A histidine set between a proline and a phenylalanine marks the site on this target, the ATP-binding protein of a molybdenum ABC transporter from Blastopirellula. The binder is a 124-residue nanobody. Nothing here has been assayed: structures and effects on binding are all predictions.

Target: MVLSLNCTFQYSQGFSLHATLESDAHVTALCGASGSGKTTVLMLIAGLLQPQSGVIRCGDATWVNIEQKLFVLPEMRRVGVMFQEPRLFPHFNVQQNLDYGFSRRRGDPAQRAKAIETLEIGDLLTRRIGSLSGGQKQRVALARALVSSPELLLLDEPLTSVESALQERIADYIKRVAKEFATPIVLVSHSAELVEQMAERTFWLRDGTISVSL

Starting nanobody: EVQLVESGGGLVRAGGSLRLSCAASLRPRLMGAYVMGWFRQDPGKEREFVAAILWDVGITSYPDSVKGRFTISKDNARNAVYLQMNNLKPEDTAVYYCAVLNDVLSALVLEYYWGQGTQVTVSS

Backbone model:
Amino acid sequence: MVLSLNCTFQYSQGFSLHATLESDAHVTALCGASGSGKTTVLMLIAGLLQPQSGVIRCGDATWVNIEQKLFVLPEMRRVGVMFQEPRLFPHFNVQQNLDYGFSRRRGDPAQRAKAIETLEIGDLLTRRIGSLSGGQKQRVALARALVSSPELLLLDEPLTSVESALQERIADYIKRVAKEFATPIVLVSHSAELVEQMAERTFWLRDGTISVSL
Amino acid sequence: EVQLVESGGGLVRAGGSLRLSCAASLRPRLMGAYVMGWFRQDPGKEREFVAAILWDVGITSYPDSVKGRFTISKDNARNAVYLQMNNLKPEDTAVYYCAVLNDVLSALVLEYYWGQGTQVTVSS
């Protein structure tokens, strides 16, 4: 599967981004300083932002072609997203949160079971979200992204909101996911350790422009 | 701008029923909404969760205090949710608020947007 971006995006009266990136790697990292536009690139891939011009492709699918007036809605892209802050529905239990992604996409039961096992959340399924520790919330959020059987997994700063004492443990779970699932991953992170241990391809975002890693 | 308009509140005797309605000014999906629901509040207390529905898939959730008595449902054509409240008790007396859990700035913050509220009074 090849992820390809060649597009431009500009916020009203501000930041401008020229996203040119092509990767066939299982784990692709996007690095850069805070405020460089890393999250904007993820949102363009997920369909949460529409570029002003250009093309976004994933494998054989064209998700965006502005010249041809093509914009595939986020729900049709089959992407899983883990945001920096977990996006769990607070008045639903863990199982209900997982079932949202699974039922909506008619996901693969084997992949759902694998996500629960890999992330070690089986004993959490009946727990309310508010009773979970920060580390447990991160594992549940990652599982929810996986149970929809996504074609691409997007991780937005998965360690940044995690206490330092827990960051290594969460990183280990992310590495397990990369190892156990065939789903390609785009990782936004400033953790040099996580990128060094996981990324097969690294890109750098600076001044609204993406360049290749060394 | 999301606007939520509640209706259907009123005075009812214990054991009776009411049906609350909440219409959203935009389709919940277009608002970035994942959840619509109902909360209630007594004066001087925090809002209490009453019912919620995951919009696209129809999965519902209730606290034990109302489970079996209250039912939330949705109407896609009207961009509305309903709360059917049966076997009402005096302790169900409160202002009931419709709520949308919305992603305010696409993946930045999950935040509730609230309606104006509708009074439900259950007399003994």

Numbering is sequential along each chain, not an antibody scheme. The histidine, target H91, rests against the nanobody's framework F39 and F49. CDR3 meets target R87 on the same loop, CDR1 and CDR2 cover F89 and F92, and CDR2 continues along the target's helical stretch from Q96 to R104. Each variant is built on the best design so far, the incumbent.

We begin with R29→K in CDR1 and D103→L in CDR3. R29 forms a salt bridge with target E75 near the like-charged R104, and D103 forms one with target R87. The pair is likely neutral for binding. K29 makes no lasting contact, while L103 lies against target R87 and F89, so nonpolar contact may offset the lost charge pairs. Neither edit is kept.

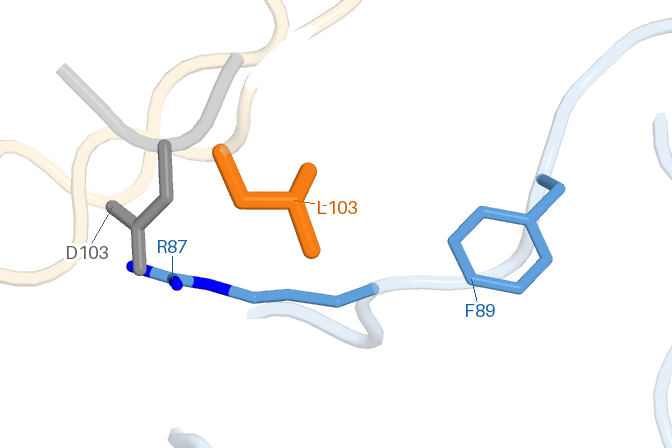
D103→L beside target R87 and F89, with the old side chain gray, the new one orange and target residues blue. These views use one predicted model apiece and draw its polar contacts as dashes; the description keeps to bonds found in a majority of the models.

A107→G trims a CDR3 residue that makes a backbone hydrogen bond to target R87. The calculations indicate no real effect on complex formation, and the incumbent stays. The glycine only grazes target F83 and R87, suggesting that this bond is dispensable here.

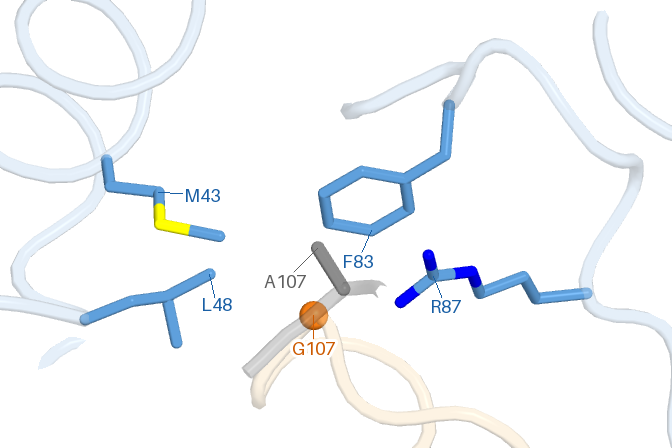
A107→G near target M43, L48, F83 and R87.

Y34→F removes the hydroxyl from a CDR1 ring that leans on target F89. The prediction flags a possible lack of effect on affinity. F34 holds no stable contact, so this ring probably contributes little; tyrosine stays.

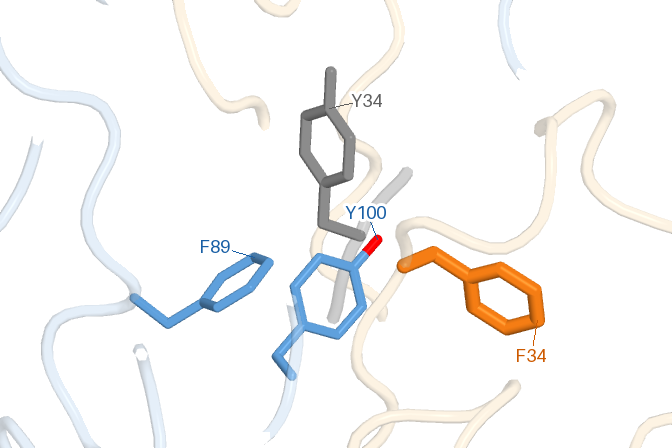
Y34→F with target F89 and Y100.

Next, R29→K comes with V109→P in CDR3. R29 pairs with target E75, and V109 just brushes target R87. Carrying both edits, the binder is predicted to interact more strongly than the incumbent, and replaces it. K29 loses the salt bridge and P109 remains peripheral, but binder V104 now settles against target R87 and F89. Proline may stiffen CDR3 in a useful shape, though neither edit is tested alone.

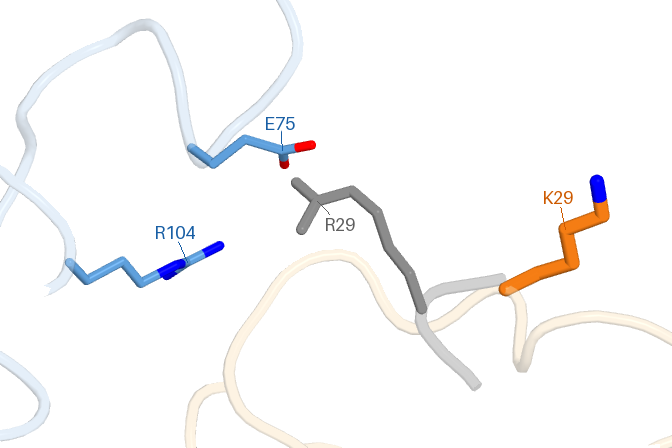
R29→K with target E75 and R104.

In CDR2, D56→N neutralizes a salt-bridge partner of target R104, and I59→F enlarges a side chain lying across target F92, Q96 and D99. Together they are likely neutral for binding, and are not retained. N56 disengages, while F59 keeps the same neighbors. Either the bridge is worth little or the larger ring compensates.

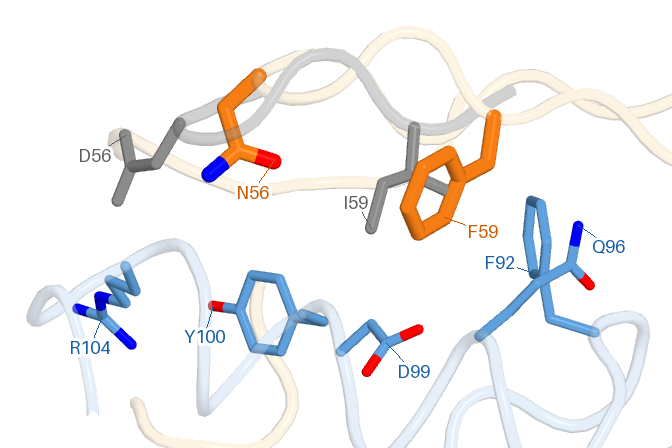
I59→F and D56→N against target F92, Q96, D99, Y100 and R104.

S106→D and Y112→L both alter CDR3, where the S106 backbone hydrogen-bonds to target R87 and Y112 bonds to target H91. The calculations indicate that the pair strongly disfavors complex formation, and it is dropped. No reliable binding geometry emerges, so the cause is uncertain. Leucine cannot reproduce tyrosine's side-chain hydrogen bond, and aspartate would bring a charge near the nonpolar target residues L48 and F83.

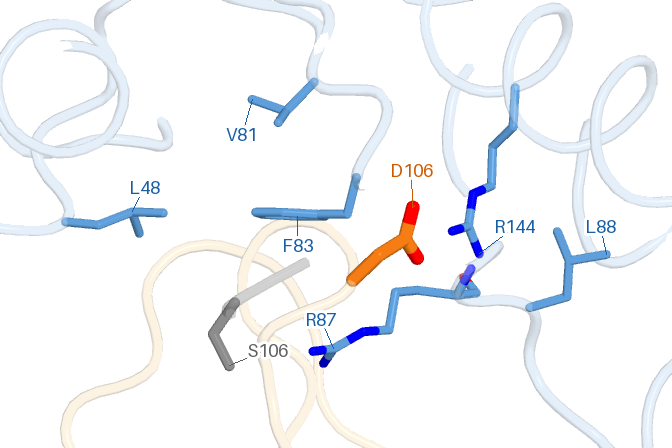
S106→D, laid onto the earlier design's pose, near target L48, F83, R87 and R144.

L105→A shortens a CDR3 side chain loosely touching target L48, F83, Y100, R104 and R144. It is flagged as possibly leaving predicted affinity unchanged, so leucine stays. A105 fits against target L48 while binder V104 loses its contact with target R87, perhaps an even trade.

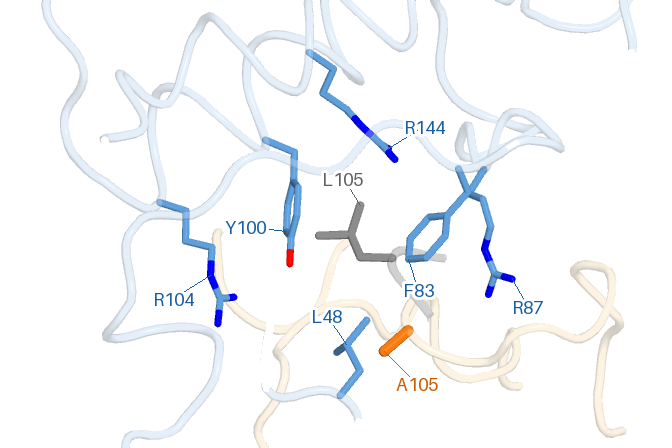
L105→A among target L48, F83, Y100, R104 and R144.

A52→Q puts a longer, polar side chain where CDR2 meets target F92. With it, the modelled interaction is weaker than the incumbent's, and the edit is discarded. Q52 reaches target H91 as well as F92, but binder Y112 loses its hydrogen bond to H91, and binder D56 its bridge to target R104. Glutamine probably crowds a snug spot.

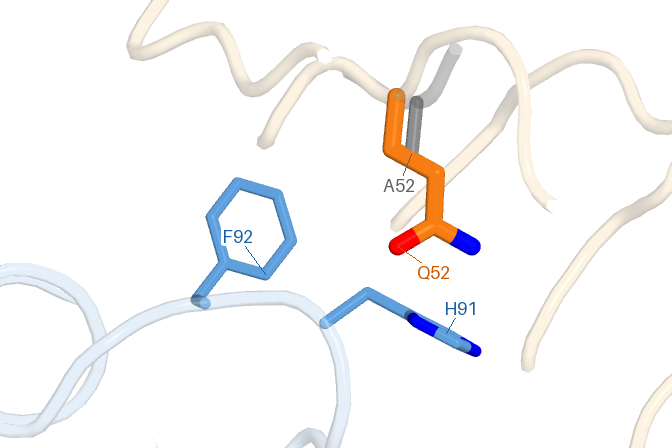
A52→Q against target H91 and F92.

G32→Q adds a side chain at a CDR1 position that skims target R104. This is likely neutral for binding and is not kept. The glutamine only brushes target E75, apparently too lightly to matter.

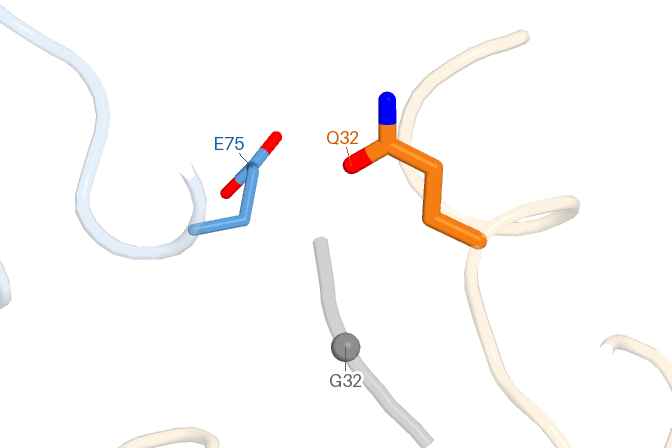
G32→Q near target E75, with the old binder laid onto the new pose.

Next door, M31→L changes a residue with no persistent target contact. The calculations indicate little change in complex formation, and methionine stays. L31 makes a glancing approach to target E75, whose charge offers a leucine little.

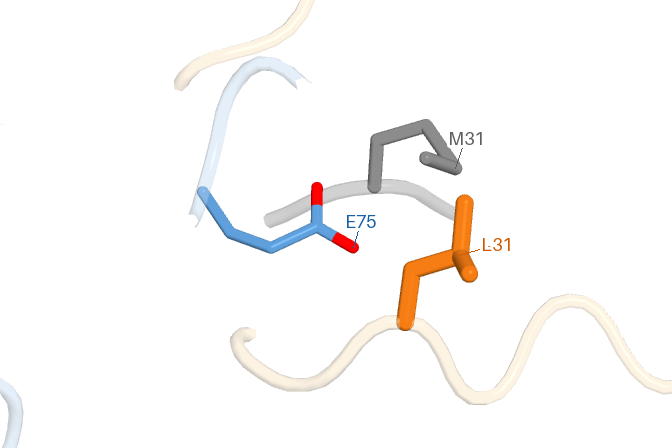
M31→L near target E75, with the old binder laid onto the new pose.

A107→G returns, now with K29 and P109 present and the alanine lightly touching target M43, F83 and R87. The prediction flags a possible affinity gain, and this variant becomes the incumbent. G107 makes a backbone hydrogen bond to target R87 as binder S106 loses its own, and binder M31 gains a backbone bond to target R104. Since the same edit was neutral earlier, glycine's flexibility seems to help only in context, perhaps that of the nearby proline.

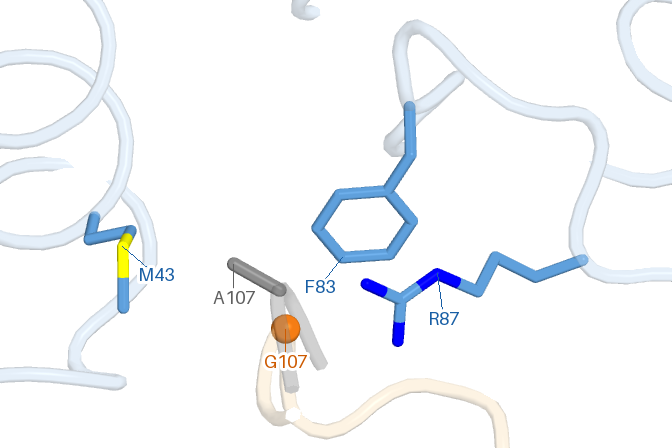
A107→G with target M43, F83 and R87.

A52→P and G107→P place prolines at the contact with target F92 and the backbone bond to target R87, respectively. Carrying them, the binder is expected to interact far more weakly than the incumbent, which stands. Both contacts survive, P107 adds target M43, and binder S106 regains its bond to R87. In CDR1, however, M31 loses its bond to target R104, and A33 leaves target F89 and Y100. Either proline could be distorting how the loops sit together.

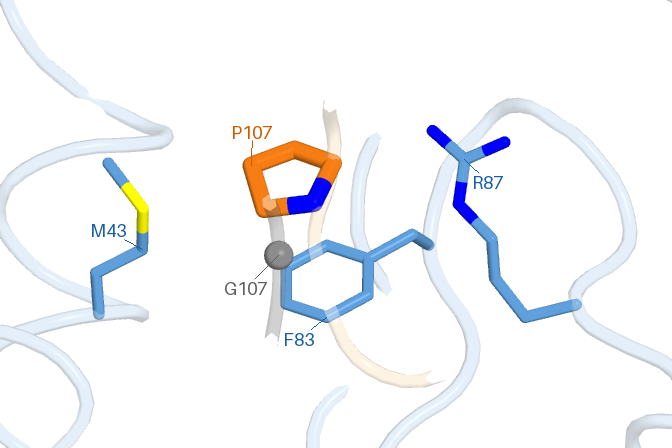
G107→P with target M43, F83 and R87.

V104→W and S106→F bring aromatics into CDR3, where the valine rests on target R87 and F89 and the serine grazes target M43, L48 and F83. The pair is likely detrimental to binding and is dropped. F106 does engage target L48, but W104 scarcely reaches R87, binder A33 loses target F89, and binder G107 loses its bond to R87. The added bulk probably displaces the loop.

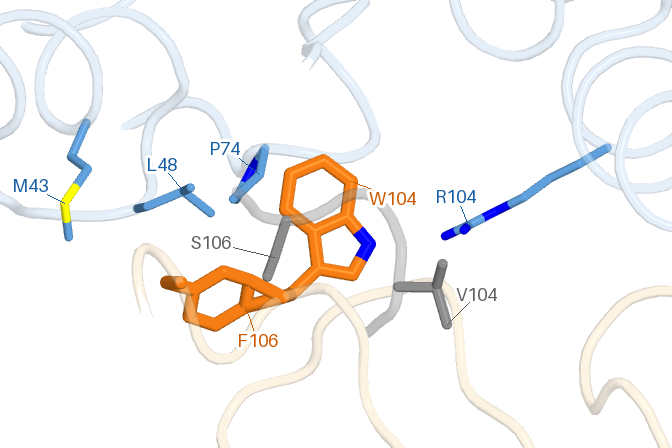
V104→W and S106→F near target M43, L48, P74 and R104, with the old binder laid onto the new pose.

L110→M alters a CDR3 residue in marginal contact with target R87. The calculations indicate that it favors complex formation, and it is carried forward. M110 lies against R87, plausibly because an unbranched, flexible chain follows the arginine more closely. Binder I59 gains target Y100 as binder A33 loses it. Binder D56 also loses its bridge to target R104, which therefore looks expendable.

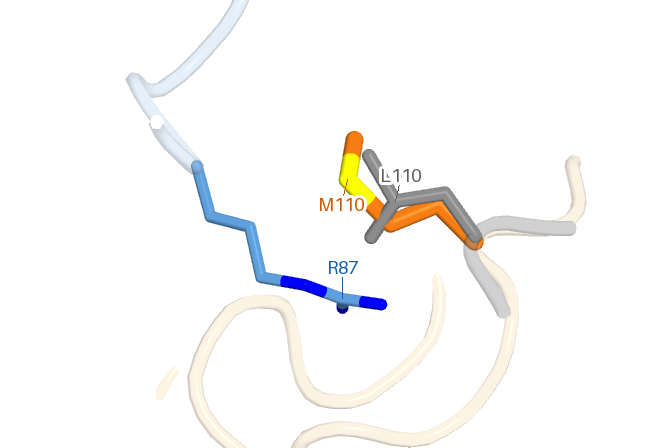
L110→M beside target R87.

E111→K reverses a CDR3 charge that has no settled partner on the target. The flag here is for a possibly unchanged predicted affinity, and glutamate stays. The lysine finds no partner either, and binder I59 slips off target Y100 at no evident cost.

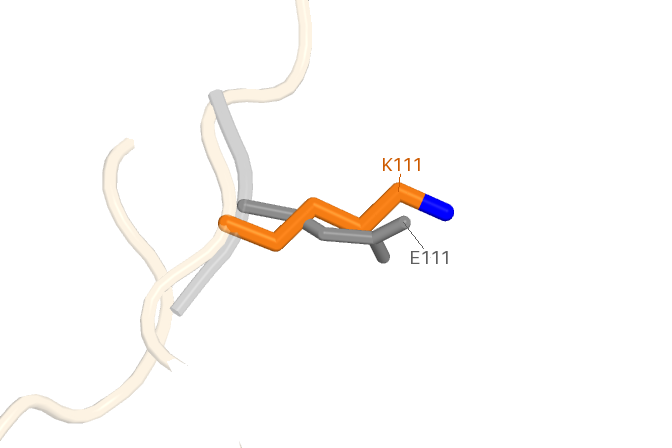
E111→K, with no target residue close enough to be drawn.

I53→V and L54→E change adjacent CDR2 residues: I53 skims target F92, while L54 nestles among target F89, F92 and Y100. With these edits, the predicted interaction is far weaker than the incumbent's, and neither is kept. The binder can no longer be placed with confidence. Burying a carboxylate among aromatic rings is the likelier cause, although the edits are not separated.

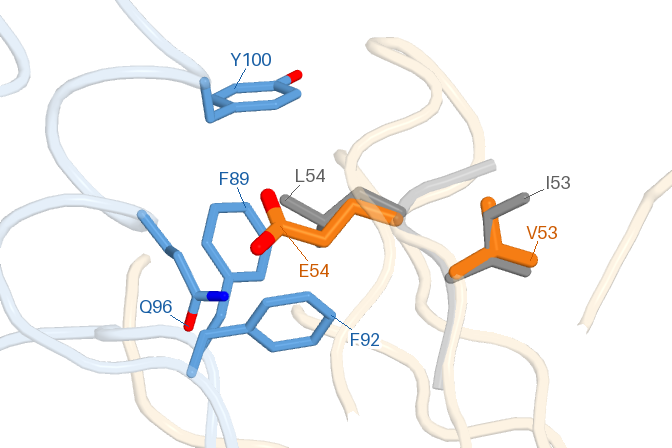
L54→E and I53→V, laid onto the earlier design's pose, with target F89, F92, Q96 and Y100.

A52→V and W55→L also fall in CDR2, where the alanine contacts target F92 and the tryptophan has no regular contact. The pair is likely beneficial for binding, and both edits are adopted. V52 stays against F92, L55 remains free, and binder D56 gains a hydrogen bond to target Y100. Valine may fill the space without glutamine's length and polarity or proline's backbone constraint, but removing the tryptophan could also contribute.

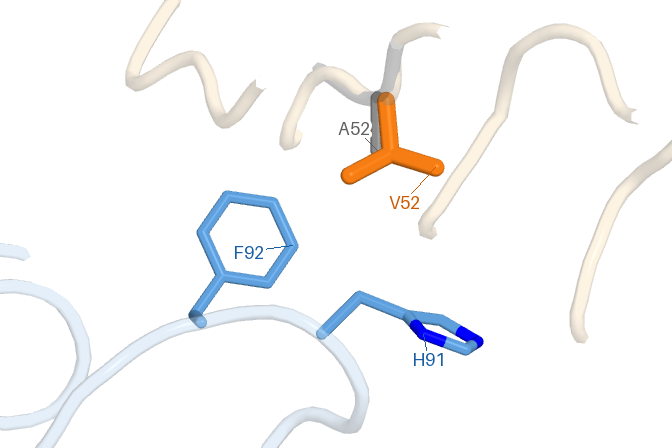
A52→V against target H91 and F92.

That variant is the best overall, predicted to bind far better than the start. It carries R29→K, A52→V, W55→L, A107→G, V109→P and L110→M.

Final nanobody: EVQLVESGGGLVRAGGSLRLSCAASLRPKLMGAYVMGWFRQDPGKEREFVAVILLDVGITSYPDSVKGRFTISKDNARNAVYLQMNNLKPEDTAVYYCAVLNDVLSGLPMEYYWGQGTQVTVSS

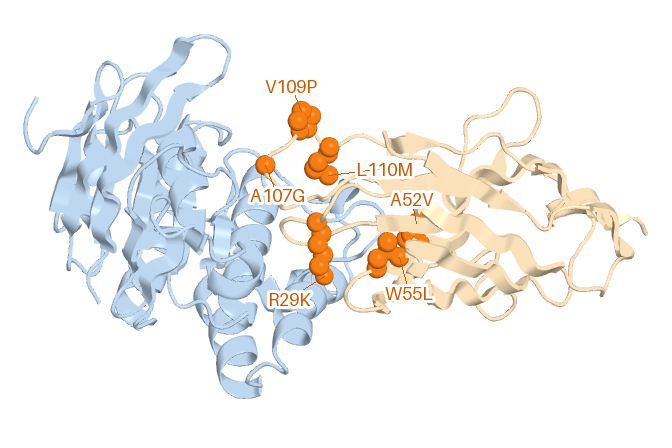
The final complex, with the target pale blue, the binder pale orange and side chains that differ from the start as orange spheres.

The predictions favor a binder that covers target F89, F92 and Y100 with modest aliphatic side chains, here V35, V52, L54, V57 and I59. Target H91 is held by binder F39 and F49, with a hydrogen bond from Y112 and another from S61 to its backbone. Target R87 is met by backbone hydrogen bonds from binder V104, G107 and L108 and by the side chains of V104 and M110, with glycine at 107 favored once K29 and P109 are present. Salt bridges seem less important: binder K29 pairs with target E75 in the final model, yet earlier gains come despite losing this bridge or the one to target R104.

The predictions argue against a long polar residue at binder position 52. Less certainly, because these edits come in pairs, they also disfavor a charge at 54, prolines at 52 and 107, large aromatics at 104 and 106, and an aspartate at 106 combined with loss of the tyrosine at 112.